Fitting a small helical binder to a strand edge and a floppy-looking tail

How does one small protein grip two quite different kinds of surface? Our target, a nucleoprotein/polynucleotide-associated enzyme from Pseudomonadota, offers strands with available backbone hydrogen bonds and nearby lysines, along with a mostly looped tail that mixes acidic and greasy side chains. A binder has to satisfy the polar groups while covering the nonpolar ones. All structures and binding effects here are computed, not measured in a lab.

The target sequence: MANSLQKQLMKAGLADEKKARKAKQQKREDVNKAKRGEIEMEDPADRARRLREEKAEADRQREAQRKAEREKKEIAAQIKQMIEQSRLERNGEVAFQFVQDKKIKKAYVTGNQQKQLERGQIAIVALGESFELVPTVVAEKIRQRDEAAVLLLNERGTETVDEDDPYKDFPIPDDLMW

The starting design, a 72-residue minibinder: SDDEPDFTPEGKRKGARFERIFEAFVARYIQVFSDGESDLLNRIRDLMEKGNFRAAVRMFARFLPAFRRAHQ

Predicted structure:
Amino acid sequence: MANSLQKQLMKAGLADEKKARKAKQQKREDVNKAKRGEIEMEDPADRARRLREEKAEADRQREAQRKAEREKKEIAAQIKQMIEQSRLERNGEVAFQFVQDKKIKKAYVTGNQQKQLERGQIAIVALGESFELVPTVVAEKIRQRDEAAVLLLNERGTETVDEDDPYKDFPIPDDLMW
Amino acid sequence: SDDEPDFTPEGKRKGARFERIFEAFVARYIQVFSDGESDLLNRIRDLMEKGNFRAAVRMFARFLPAFRRAHQ
């Protein structure tokens, strides 16, 4: 009979212990959350290894970027040399239009050069923000190094109008009007 | 005004279709554009690059009748 009080105390202790464990667990979770930004949660040796690995990866990325920049400059210098050795005079009166840097631009060419451009015997290539005329064989060598440097190179026998050509009658389809 | 880009899937599809039409038009007639026509076409391209295809389509729709009149 004398154990009724003891059983009540045990029940009260179990409830309190359960609450205490729950509170400790939540406090640990809250402390861990609060420390994430300030203190590493892992062994100091593991943290140091991870930081070295992160630094090594960053260094590899920087070196790769520097290498890519050197190669880009080397290619640009090769293209510049090819252009300077083969560029044609631009001293005609015929406007020949082409696209550079997403804008319509003009080269003033001779009548003979106009025909050569149309026939794909000469081409237009970029030199910095400007442009030059070169023989097509040179433009093809430039294209192998940098496709974007070739601004115009007509190919013989090209240009069949696609069946979806909206310009046969100069219309904009009605379903494109907002 | 209604110059905002339309980034919905439908707006993106319409924009891509218009860009294809516009660039094919420019390629077809590039040798006949006047300076004023070239400037307008460059402005239309600038609008497309910014994603403002509604304004680009409106400007091109005004351009075409004037172009046709100038070139018969």

In the starting model, the end of the binder's first helix and its second helix meet the target's strand region, from F96 to K106. The first and third helices cradle the target's tail, from Y167 to W178. Every substitution below is in the binder, and each variant is built on the best design so far and compared with it.

In the prediction, R54F seems to disfavor complex formation. The arginine, in the third helix, rests against the target's W178. Phenylalanine might look like a natural partner for tryptophan, but the variant has no reliably modelled pose, so the reason for the decline is unclear.

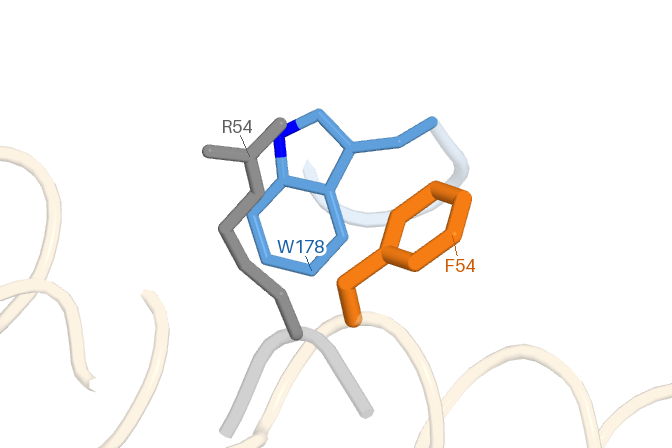
R54F beside the target's W178, with the old side chain in gray, the new one in orange and target residues in blue. These views use one predicted model apiece and draw its polar contacts as dashes; the description keeps to bonds found in a majority of the models.

For F25Y/Q31W/F67W, predicted affinity is severely compromised. In the first helix, F25 touches the target's F170, while Q31 lies against F96 and hydrogen-bonds to the backbone of Q97. F67 has no steady contact. All three side chains grow, so crowding is plausible, but no dependable pose emerges to test that.

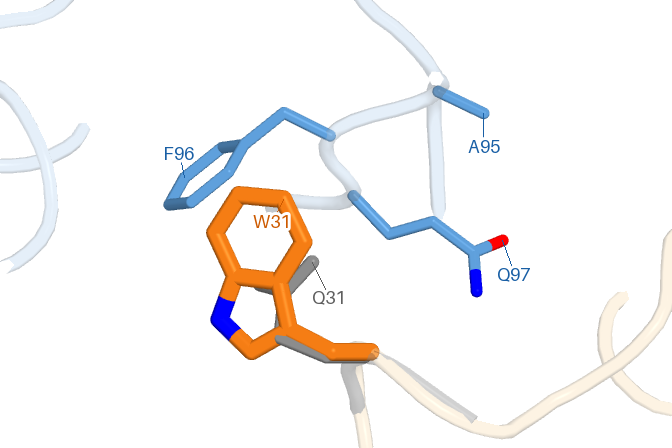
Q31W near the target's A95, F96 and Q97, with the variant laid onto the earlier design's pose.

E49K/R54F/R68Q is likely a poorer binder, going by the model. It puts a positive charge where E49 forms a salt bridge with the target's K102, and replaces the arginine that hydrogen-bonds to the target's D169 backbone. The pose is again uncertain, and R54F alone could account for the setback.

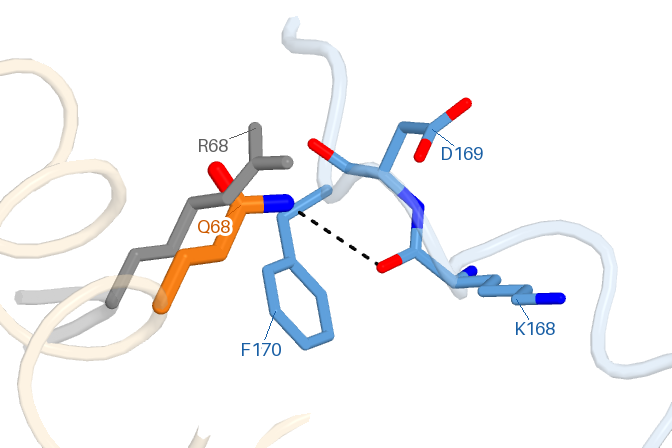
R68Q with the target's K168, D169 and F170.

Q31M is predicted to yield a looser binder. Methionine is similar in length to glutamine but lacks its amide. No trustworthy pose is available, though a reasonable inference is that this position needs to hydrogen-bond to the target's Q97 backbone as well as cover F96.

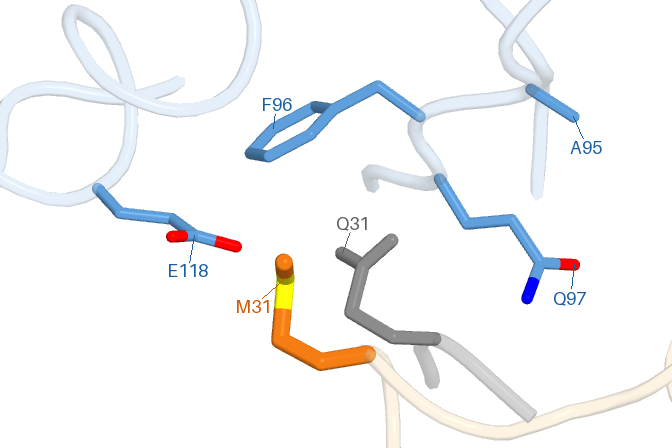
Q31M among the target's A95, F96, Q97 and E118.

S38V seems to favor the modelled complex and becomes the best design so far. In the second helix, serine hydrogen-bonds to the target's Q97 and touches I104. Valine gives up the bond and keeps the I104 contact, where its branched hydrocarbon is probably a better match. Elsewhere, binder R45 reaches the target's V99, and binder A61 leaves M177.

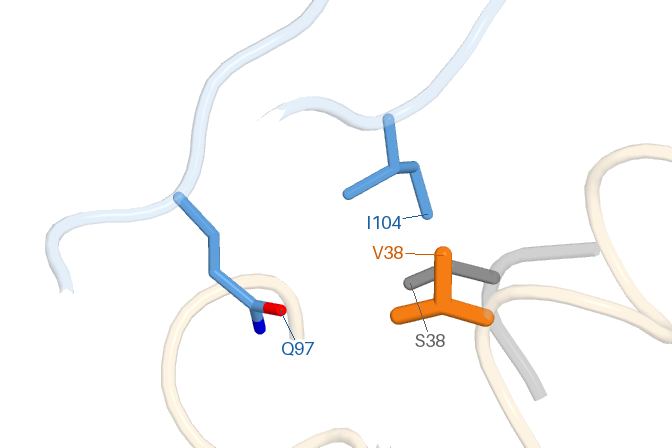
S38V next to the target's Q97 and I104.

With Y29H/V32I/F33L, predicted affinity is essentially unaltered, so it is not kept. Histidine sits on the target's F170 as tyrosine did, and position 32 has no steady contact either way. In the loop, L33 loses the target's I104 but retains the hydrogen bond to Q97, which uses the binder's backbone.

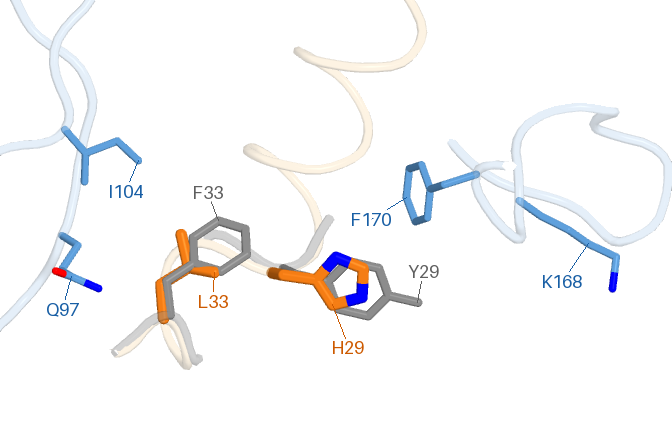
F33L and Y29H with the target's Q97, I104, K168 and F170.

E23D/Y29H/F33L is likely a far better binder by prediction, and all three substitutions are carried forward. H29 and L33 behave as in the previous variant, which differs only in having V32I instead of E23D. Yet position 23 has no steady target contact. Binder R45 trades the target's V99 for K103 and sits near the like charge of K102. These contacts do not explain so large a gain.

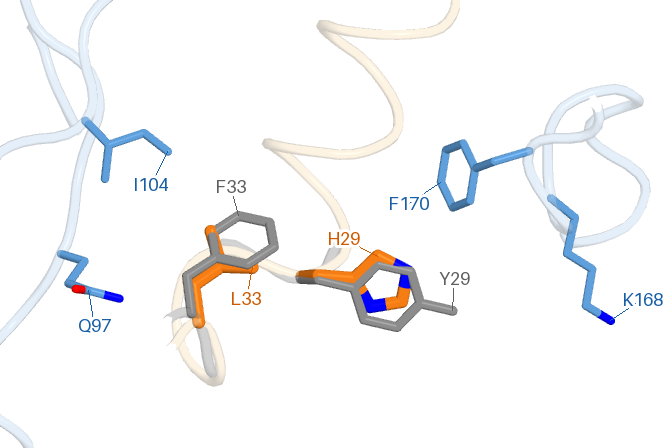
F33L and Y29H in this variant, shown with the target's Q97, I104, K168 and F170.

I21L/F25L/R54N yields a binder predicted to be roughly equivalent, and is set aside. The old residues touch the target's Y167 and P173, F170, and W178, respectively, while their replacements make no steady contact. The pose shifts, and binder K14 and R17 lose their bonds to the target's D175. Surprisingly, these tail contacts seem dispensable, at least in this combination.

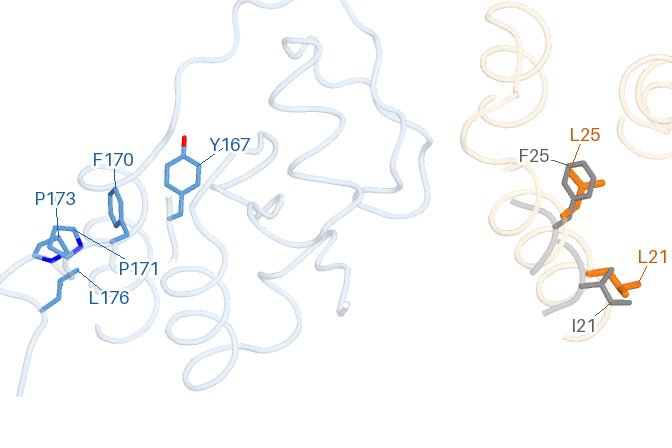
I21L and F25L facing the target's Y167, F170, P171, P173 and L176.

K14P/A24V/L33R seems to strongly disfavor complex formation in the model. K14 hydrogen-bonds to the target's D175 backbone and lies on L176 and W178, A24 grazes F170, and L33 bonds to Q97. Proline could disrupt the first helix, and arginine adds positive charge near a lysine-rich strand, but with no credible pose these remain guesses.

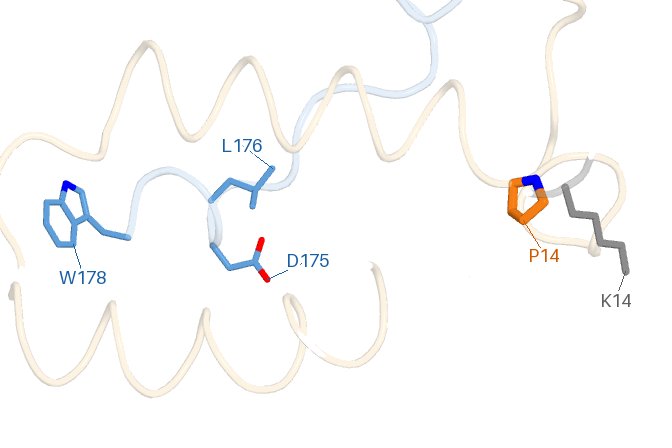
K14P by the target's D175, L176 and W178.

For R28K/I30F/L64E, computed affinity is compromised. K28 swaps contact with the target's K168 and F170 for a salt bridge to D162. F30 reaches V99 instead of I104, and its binder neighbor Q31 loses hold of F96 and Q97. In the third helix, E64 only brushes F170, where leucine covered both F170 and I172. Putting a charge against that greasy patch may hurt, though the effects cannot be separated.

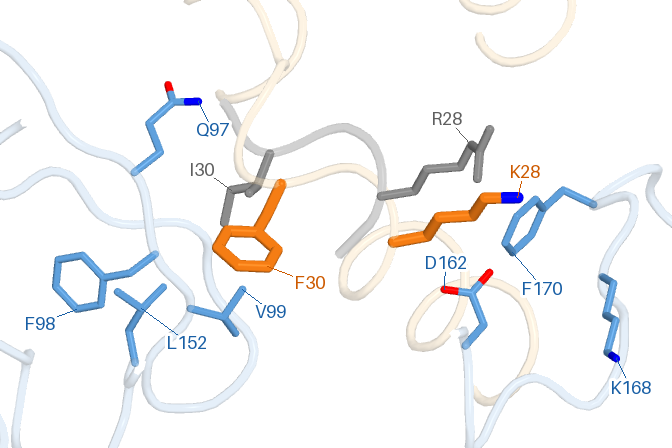
I30F and R28K with the target's Q97, F98, V99, L152, D162, K168 and F170.

V38N is likely a poorer binder, the model suggests. Asparagine restores a hydrogen bond to the target's Q97 and still touches I104, while the salt bridge from binder E49 to target K102 disappears. As with serine, a polar bond here seems worth less than valine's nonpolar surface.

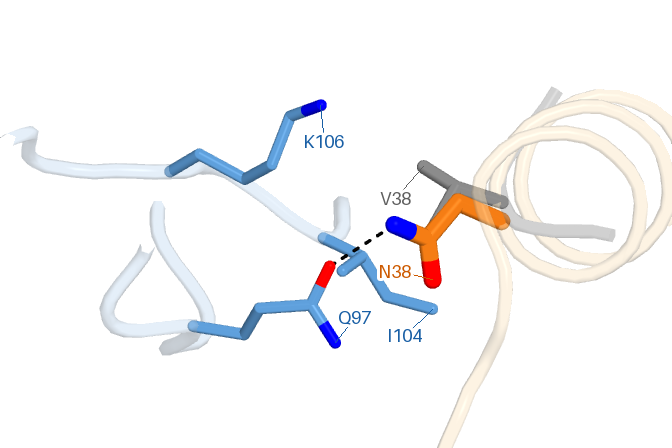
V38N beside the target's Q97, I104 and K106.

L64P is expected to yield a looser binder. Proline makes no steady contact with the target's F170 or I172, and the pose shifts. The first helix picks up new tail contacts, but binder F53 leaves W178 and V57 leaves M177. Lost packing and a distorted third helix are both plausible causes.

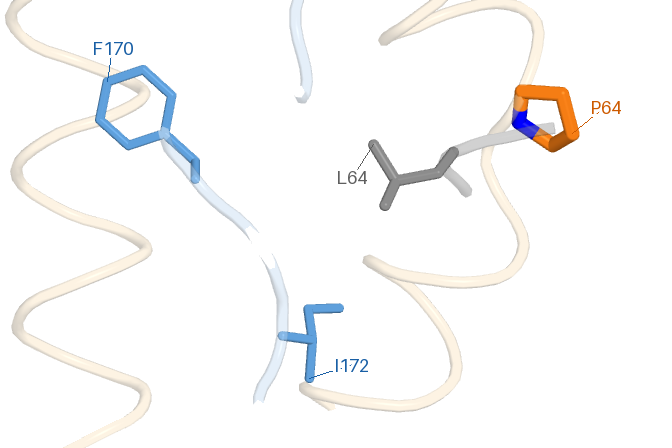
L64P with the target's F170 and I172.

F7L/V38D/F53Y seems to disfavor the predicted complex. Position 7 has no steady contact before or after, and Y53 stays on the target's W178. D38 sets a charge against the target's I104, binder I30 loses that same residue, and the E49 salt bridge to K102 breaks. This fits a nonpolar preference at 38, without isolating it.

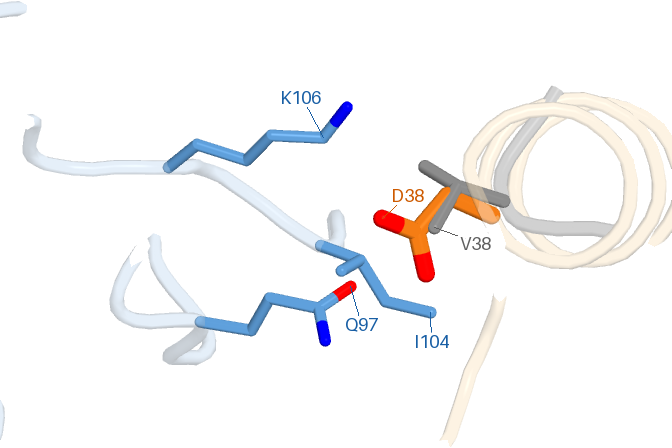
V38D near the target's Q97, I104 and K106.

With K14Q/I21V/F25H, modelled affinity is about unaltered, and the best design so far stays. Q14 keeps the target's L176 and W178 but drops the D175 hydrogen bond. The shorter V21 touches Y167 without reaching P173, and H25 has no steady hold on F170. Once more, this face of the first helix appears forgiving.

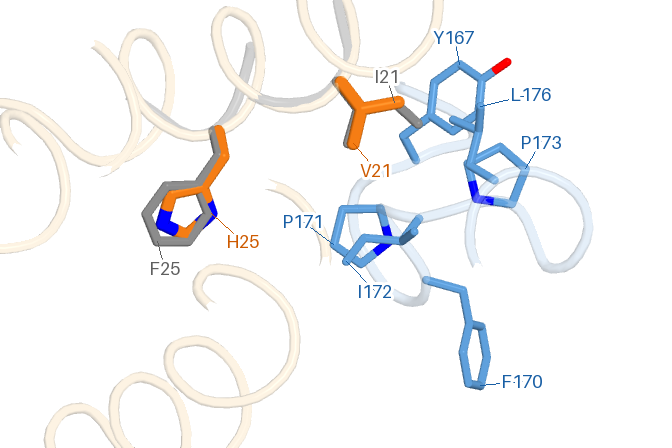
I21V and F25H with the target's Y167, F170, P171, I172, P173 and L176.

R28N/F53S/R68K is likely on par in predicted binding and is not adopted. N28 leaves the target's K168 and F170 and merely skims V161, D162 and D164. Even a small serine at 53 touches W178, and K68 trades the D169 backbone bond for contact with Y167. Binder F25 and H29 also lose F170, with no evident net cost.

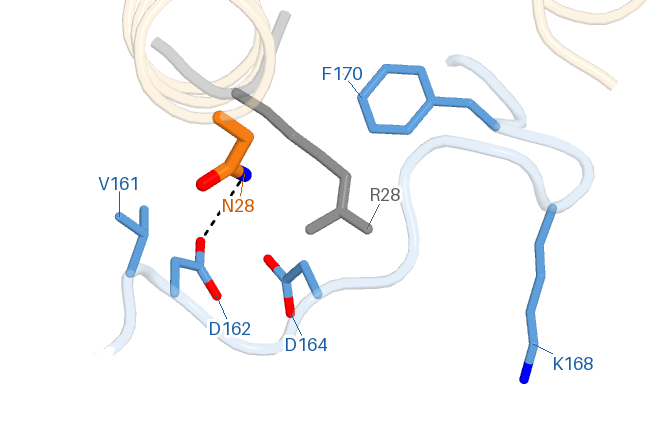
R28N among the target's V161, D162, D164, K168 and F170.

D6G/L33F/F53M yields a binder computed to be about equivalent, so it is not kept. G6 gives up a faint contact with the target's W178, which M53 still touches and binder P5 now reaches. F33 regains the target's I104 and keeps its backbone bond to Q97. That cautions against crediting leucine at 33 for the earlier jump.

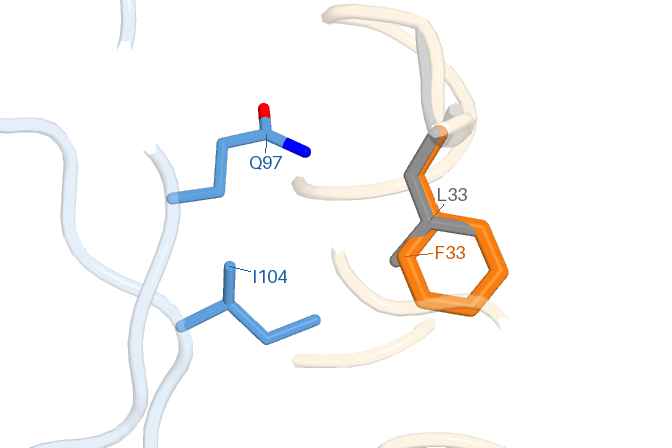
L33F with the target's Q97 and I104, the old binder laid onto the new pose.

The best design overall carries E23D/Y29H/F33L/S38V. It is predicted to bind far better than the start, with a confidently modelled interface.

Its sequence: SDDEPDFTPEGKRKGARFERIFDAFVARHIQVLSDGEVDLLNRIRDLMEKGNFRAAVRMFARFLPAFRRAHQ

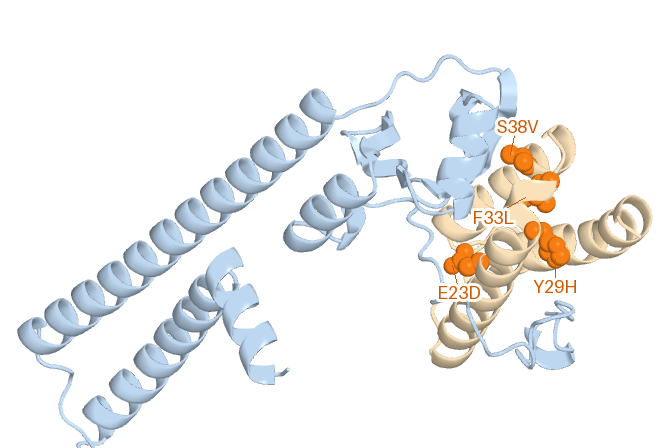
The final complex, with the target in pale blue, the binder in pale orange and side chains that differ from the start as orange spheres.

So what does this target want? At the strands, the predictions favor glutamine at binder position 31, bonded to the target's Q97 backbone, and a small nonpolar valine at 38 against I104. Binder positions 30 and 33 add backbone bonds to Q97, and acidic D35, D46 and E49 pair with the target's K106, K103 and K102. They also favor D23, H29 and L33 together, for reasons the contacts leave open.

At the tail, the predictions favor keeping leucine at binder position 64, over the target's F170 and I172. Positions 14, 21, 25, 28, 53 and 68 each accept some changes in combination, even when contacts are lost. The models argue against polar residues at 38, methionine at 31, phenylalanine at 54 and proline at 64, and more tentatively against tryptophan at 31, proline at 14 and a charge at 64.